Side-chain substitutions in a minibinder against an integron gene cassette protein

The target is a bacterial integron gene cassette protein, or possibly one domain of it. Its site is mainly helical, mixing charged and polar side chains with exposed hydrophobic ones. All structures and binding effects described here are computed, not measured.

Target sequence: MKKINTKIELNYEDKKRLLEYEIRMFRQTCEEFCGFSSKSQFEKNLLIESLAIHSRVLIDFFYGEKKKGGLYMNDLHAQDFMPDGVEWKKERSSQPQLFVDIKDKADKQLAHLSAWRAEFQRNGQNGWSANKILLEMEKVIQKFDRIFDIQNS

Starting binder, 88 residues: MKKFAVKIKPSEEKKLLKGNDTADNSLLIVNIETYGDLSYVLMQTPSLESVKEFLKKNGVKYIKIEELDPSLGLTEAIKLIKEEVKKE

Predicted complex (target, then binder):
Amino acid sequence: MKKINTKIELNYEDKKRLLEYEIRMFRQTCEEFCGFSSKSQFEKNLLIESLAIHSRVLIDFFYGEKKKGGLYMNDLHAQDFMPDGVEWKKERSSQPQLFVDIKDKADKQLAHLSAWRAEFQRNGQNGWSANKILLEMEKVIQKFDRIFDIQNS
Amino acid sequence: MKKFAVKIKPSEEKKLLKGNDTADNSLLIVNIETYGDLSYVLMQTPSLESVKEFLKKNGVKYIKIEELDPSLGLTEAIKLIKEEVKKE
Repeated sequence: MKKINTKIELNYEDKKRLLEYEIRMFRQTCEEFCGFSSKSQFEKNLLIESLAIHSRVLIDFFYGEKKKGGLYMNDLHAQDFMPDGVEWKKERSSQPQLFVDIKDKADKQLAHLSAWRAEFQRNGQNGWSANKILLEMEKVIQKFDRIFDIQNS
Repeated sequence: MKKFAVKIKPSEEKKLLKGNDTADNSLLIVNIETYGDLSYVLMQTPSLESVKEFLKKNGVKYIKIEELDPSLGLTEAIKLIKEEVKKE
């Protein structure tokens, strides 16, 4: 069994591949929201869950703090991709309120049964806005890409 | 659904973005690349008519609208727009 504080080192290509997967999944999920109203309820639920998961992953990647130990110490963050001397926190814009709200919503709804699901439904305005999430996420992806060049592939 | 490259002046971006706040999920503004005095907007909508209706409703003046290859996903379309921006 691996110790919980084991550091896993990744080369450039492995880091790039993992990030490219997440960005593609996020983008493809947003694409599938076109025609959302005509999908079955099961398909609607899958798309919302995929959007929540991949949005949360990318929000943590761009705005989260590196953990020193524990289960999440090996999570990748944007700083792990920066050239020497470049601080991602200084290069990025401040976190949009939309991302704060989306992360909170995903944390309360995702992977567990919670009264929060009923509360979000009662408020009537807490649907998932793929168009708004996509636009804001692409702004930060574009800023990151100008530094790391992940979109050349 | 179809993807469009919409060329506008950067001064039109605020109106475009304000329109996005009220758009539903059937219209996506994916990315805006601004270079010099031009902005290249990647949109995904049902049709050219939908693009024109959105722009007219929100008072956005455009220079050109170009439909992209229907086989492109968003990642590939974003790359295409970046290459177009580099051509000036």

Each step makes several substitutions in the best design so far and is compared with it, so explanations involving individual residues are inferences.

1. With Ala23 to Val, Val30 to Pro, Glu76 to Arg and Lys82 to Met, predicted affinity is about maintained. The binder shifts, and Val23 trades a backbone hydrogen bond to target Asn131 for packing against target Phe36 and Trp128. Pro30 still meets target Leu134, while the salt bridges to target Arg24, Glu31 and Asp145 disappear. New contacts may offset these losses, and the starting design is retained.

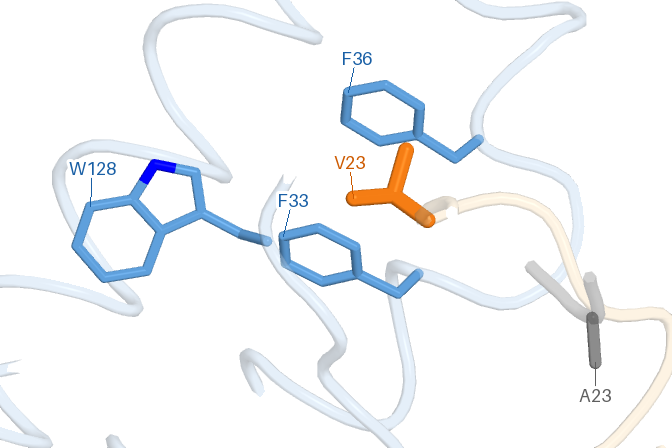
Ala23 to Val near target Phe33, Phe36 and Trp128, with the old binder laid onto the new pose (old side chain gray, new orange, target residues blue). Dashes in these pictures mark polar contacts in a single prediction; the text counts only contacts that most of the models share.

2. The variant with Leu17 to Glu, Gln44 to His and Leu74 to Met comes out ahead in predicted affinity. Glu17 exchanges packing against target Leu135 for a salt bridge with target Lys139, while His44 keeps its predecessor's partners, target Glu31 and Cys34. The longer, flexible Met74 preserves contact with target Arg27 and Glu31 and also reaches target Leu134. Binder Asn20 engages target Asn131 more fully as well. All three substitutions are carried forward.

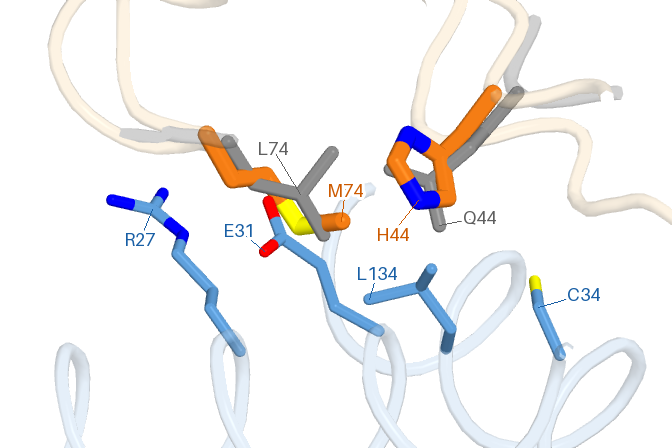
Leu74 to Met and Gln44 to His, with target Arg27, Glu31, Cys34 and Leu134.

3. With Lys3 to Ile, Asn20 to Ser and Val30 to Ser, the binder's modelled hold loosens greatly. Ile3 cannot form the salt bridge to target Glu31. Ser20, shorter and lacking an amide, loses the hydrogen bonds to target Asn131 and only grazes it. Ser30 still meets target Leu134, although a hydroxyl probably suits that hydrocarbon surface less well.

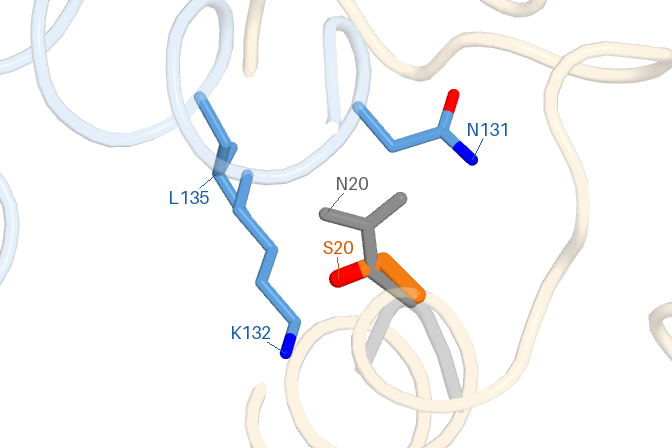
Asn20 to Ser, with target Asn131, Lys132 and Leu135.

4. Predicted affinity falls steeply with Glu17 to Met, Asp24 to Gln, Ile32 to Gly and Met74 to Leu. Met17 rests against target Leu135 instead of pairing with target Lys139. Leu74 still reaches target Leu134 but loses the backbone hydrogen bond to target Glu31, and Gly32 loses one to target Gln142. Gln24 remains peripheral. Binder Asn20, though unaltered, gives up its hydrogen bonds to target Asn131, suggesting that they depend on the surrounding geometry.

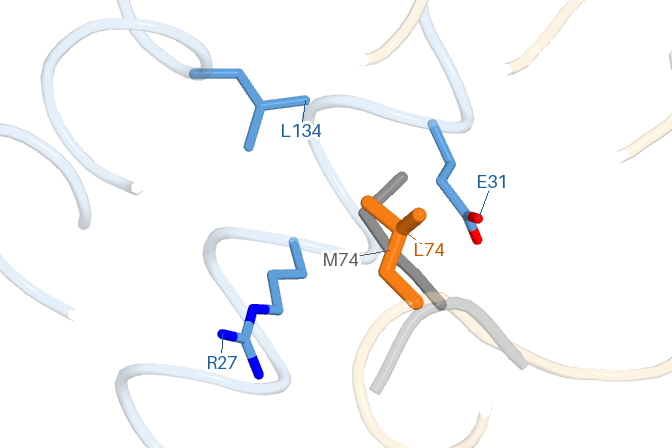
Met74 to Leu, with target Arg27, Glu31 and Leu134.

5. The variant with Lys3 to Tyr, Glu17 to Asp, Asp21 to Asn and Met74 to Tyr comes out far behind in the prediction. No reliable bound arrangement emerges, so its contacts cannot be read. Tyr3 removes the charge that paired with target Glu31, and a rigid ring at binder position 74 may fit poorly where methionine lay.

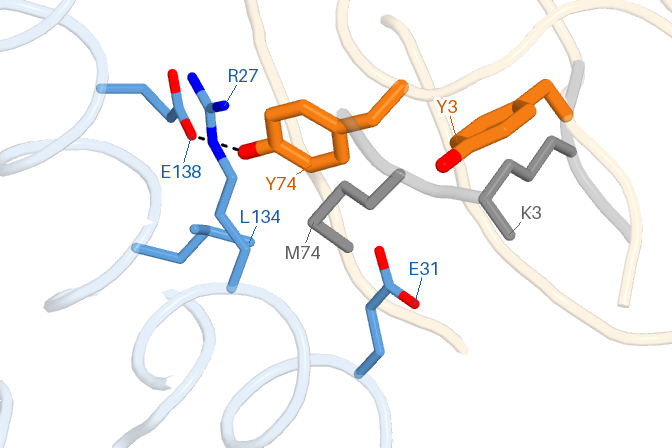
Met74 to Tyr and Lys3 to Tyr, with target Arg27, Glu31, Leu134 and Glu138.

6. With Glu17 to Leu, Leu28 to Gln and Tyr35 to Lys, the predicted hold loosens. Leu17 returns to target Leu135 at the expense of the salt bridge, and binder Asn20 again loses its hydrogen bonds. Gln28 bonds to the backbone of target Cys30, but puts a polar amide against target Cys34 and Leu134, which probably prefer leucine. Binder position 35 makes no lasting contact either way.

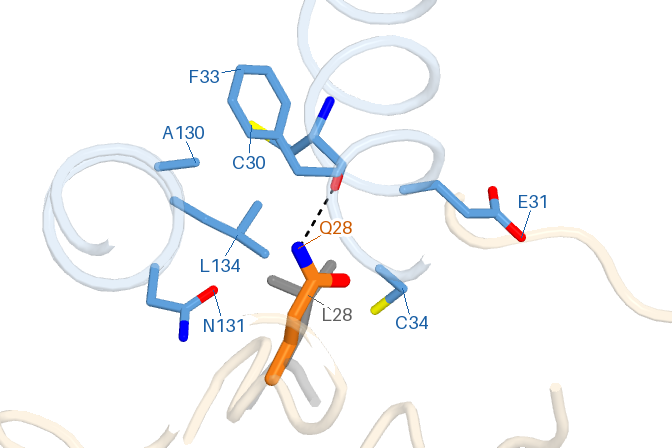
Leu28 to Gln, with target Cys30, Cys34, Asn131 and Leu134.

7. Computed affinity decreases sharply with Asn20 to Glu, Ser26 to Tyr, Ile29 to Val and Met74 to Asn. The complex is too uncertain to interpret. Plausibly, Glu20 cannot replace an amide that both donates and accepts hydrogen bonds at target Asn131, while Asn74 is too short and polar to stand in for methionine. Binder positions 26 and 29 had only marginal contacts.

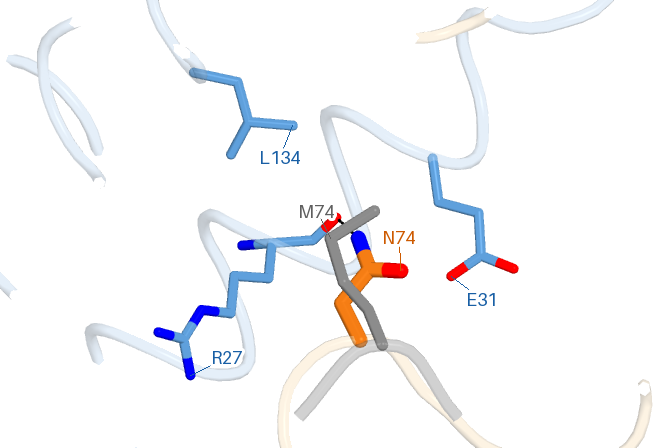
Met74 to Asn, with target Arg27, Glu31 and Leu134.

8. The variant with Lys3 to Ile, Glu17 to Ile, Leu27 to Ala and Leu28 to Asp trails far behind in predicted affinity. It too has no dependable placement. The isoleucines remove the charges that paired with target Glu31 and Lys139. In the earlier arrangement, Asp28 would press a carboxylate against target Cys30, Cys34 and Leu134, where shedding its water would probably be costly.

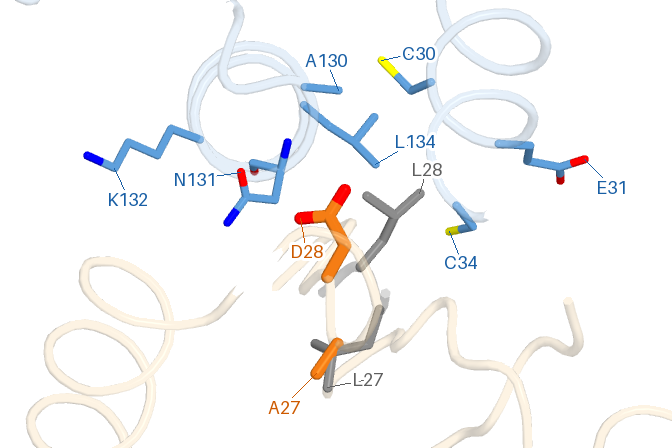
Leu28 to Asp and Leu27 to Ala, laid onto the earlier design's pose, with target Cys30, Cys34, Asn131 and Leu134.

9. With Asp21 to Gln, Val30 to Tyr and Met74 to Val, the modelled hold loosens considerably. Gln21 gains contact with target Lys132, and Tyr30 stays against target Leu134. The short Val74, however, loses both that leucine and the backbone hydrogen bond to target Glu31. Binder Asn20 and Ile32 also lose bonds, perhaps because the altered side chains reseat the interface.

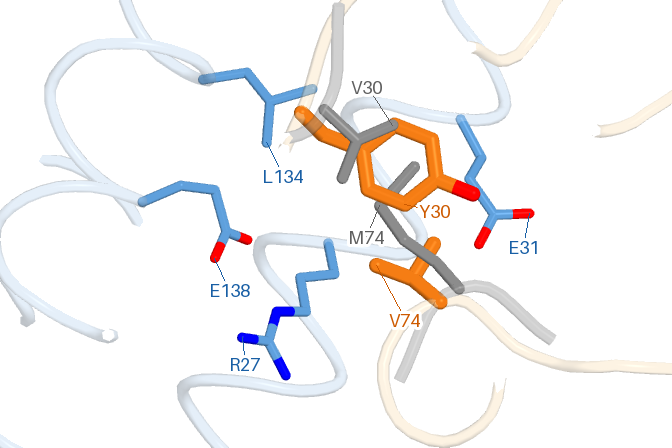
Val30 to Tyr and Met74 to Val, with target Arg27, Glu31, Leu134 and Glu138.

10. Predicted affinity drops greatly with Met1 to Arg, Glu17 to Leu, Asn20 to His and Asp21 to Ser. Arg1 adds a salt bridge to target Glu32, but Leu17 forfeits the one to target Lys139. His20 lies against target Asn131 without asparagine's hydrogen bonds, and Ser21 remains marginal. Binder contacts with target Gln142 also lapse, so the new ion pair apparently cannot compensate.

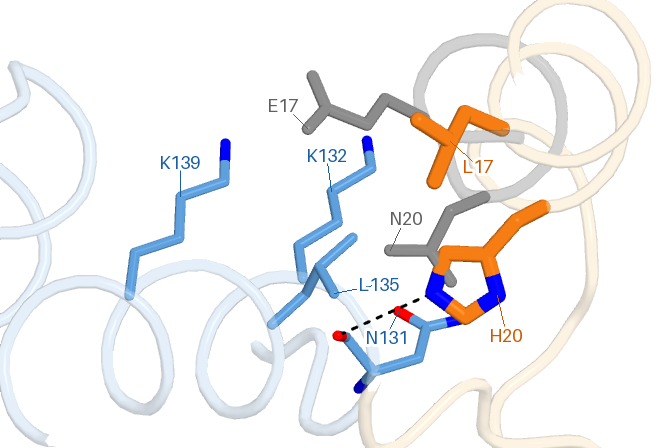
Asn20 to His and Glu17 to Leu, with target Asn131, Lys132, Leu135 and Lys139.

11. The variant with Leu28 to Val, Val30 to Ser and Glu33 to Asp comes out behind in computed affinity. Of leucine's partners, the smaller Val28 keeps only target Cys34, while Ser30 stays beside target Leu134. Asp33 trades a hydrogen bond to target Gln142 for a salt bridge with target Arg146. Thinner hydrophobic coverage probably outweighs that gain.

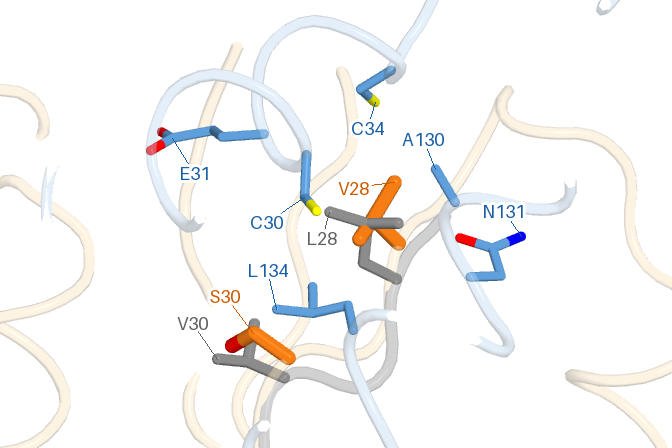
Leu28 to Val and Val30 to Ser, with target Cys30, Cys34, Asn131 and Leu134.

12. With Glu17 to Asp, Leu27 to Asn, Ile32 to Val and Gly73 to Ile, the predicted hold loosens greatly. Asp17 keeps the salt bridge to target Lys139, Val32 keeps the backbone bond to target Gln142, and the other positions are peripheral. The contacts do not explain the loss, although replacing a loop glycine with isoleucine could strain the binder.

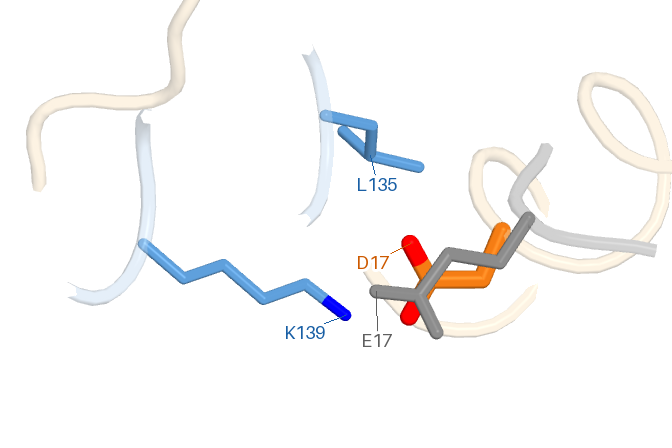
Glu17 to Asp, with target Leu135 and Lys139.

13. Predicted affinity increases greatly with Lys14 to Glu, Ala23 to Ser, Ile32 to Val and Lys56 to Ser. Ser23 brings a hydroxyl that hydrogen-bonds to target Asn131, which alanine only brushed, and the backbone of binder Asp24 bonds there too. Binder Glu17 adds packing against target Leu135, though it approaches the like-charged target Glu136. Binder Val32 and Glu33 lose their bonds to target Gln142, while Glu14 and Ser56 make no persistent contact. The richer network around target Asn131 is a plausible cause, and all four substitutions are carried forward.

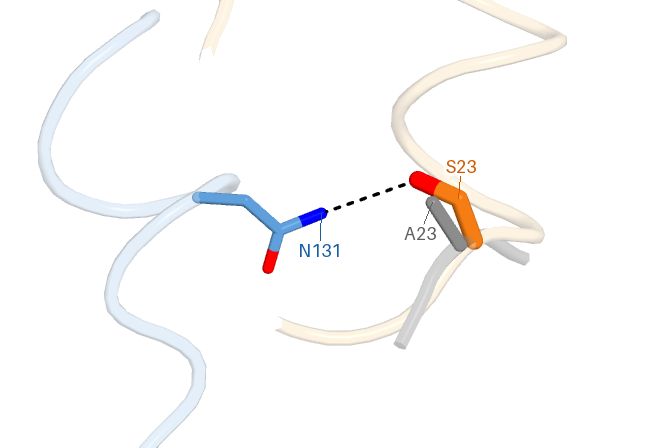
Ala23 to Ser, with target Asn131.

14. The variant with Glu17 to Tyr, Leu28 to Phe, Asn31 to Val and Glu76 to Lys comes out far behind in modelled affinity. Its placement is uncertain. Tyr17 and Lys76 remove the acids that paired with target Lys139 and Arg24, although step 1 tolerated a charge reversal at binder position 76. Phe28 may be too bulky for the space between target Cys34 and Leu134.

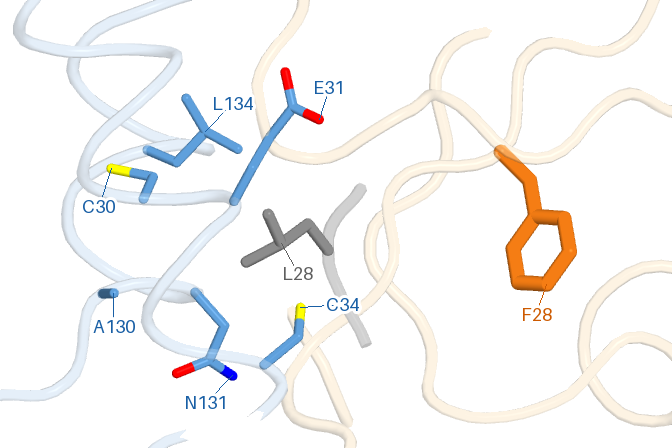
Leu28 to Phe, laid onto the earlier design's pose, with target Cys30, Cys34, Asn131 and Leu134.

15. With Pro10 to Arg, Glu13 to Leu and Asp21 to Glu, the predicted hold loosens greatly. Binder positions 10 and 13 stay clear of the target, while Glu21 touches target Lys132 without the former backbone hydrogen bond. Binder Asn20 loses its backbone bond to target Asn131, and Glu17 leaves target Leu135. All these residues belong to the binder's first helix, which may have shifted.

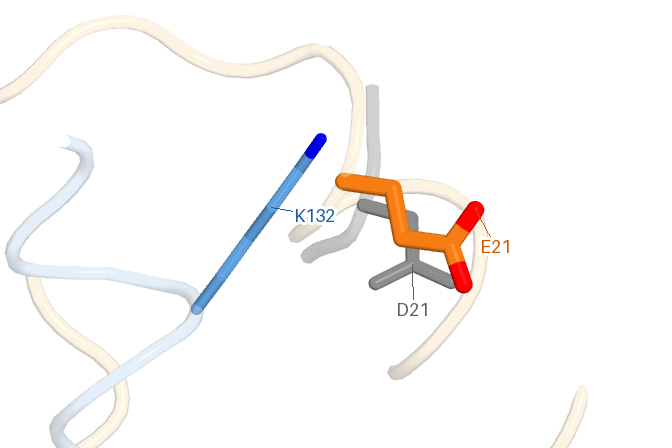
Asp21 to Glu, with target Lys132.

The best design overall comes from step 13 and retains the substitutions of step 2. Its interface is modelled with confidence, and its predicted affinity far exceeds that of the starting design.

Final sequence: MKKFAVKIKPSEEEKLEKGNDTSDNSLLIVNVETYGDLSYVLMHTPSLESVKEFLSKNGVKYIKIEELDPSLGMTEAIKLIKEEVKKE

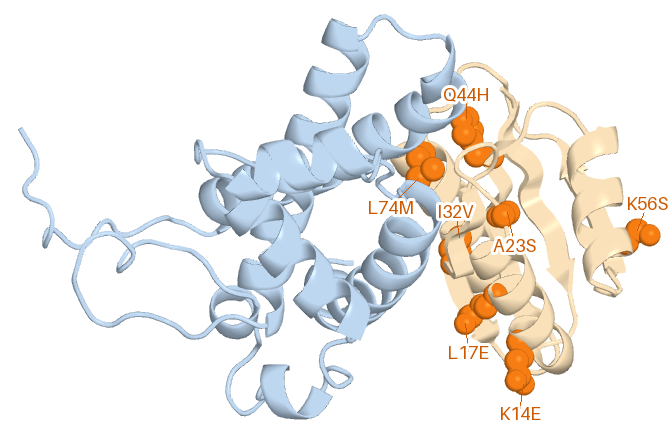
The final complex, with the target pale blue, the binder pale orange and side chains that differ from the start as orange spheres.

Although no substitution was tested alone, the predictions favor a binder that surrounds target Asn131 with hydrogen bonds, using amides at binder positions 20 and 25, a small hydroxyl at 23 and the neighboring backbone. They favor aliphatic cover for target Cys30, Cys34 and Leu134, supplied by binder Leu28, Val30 and the flexible Met74. Around this center, binder Glu17 pairs with target Lys139 and Lys3 with target Glu31. The pairs of binder Glu76 with target Arg24 and binder Lys82 with target Asp145 appear more negotiable.

The predictions argue against replacing binder Asn20, placing polar, smaller or aromatic residues at binder positions 28 and 74, or removing the charges at 3 and 17. Extra salt bridges at the edge are not expected to make up for disturbing the center.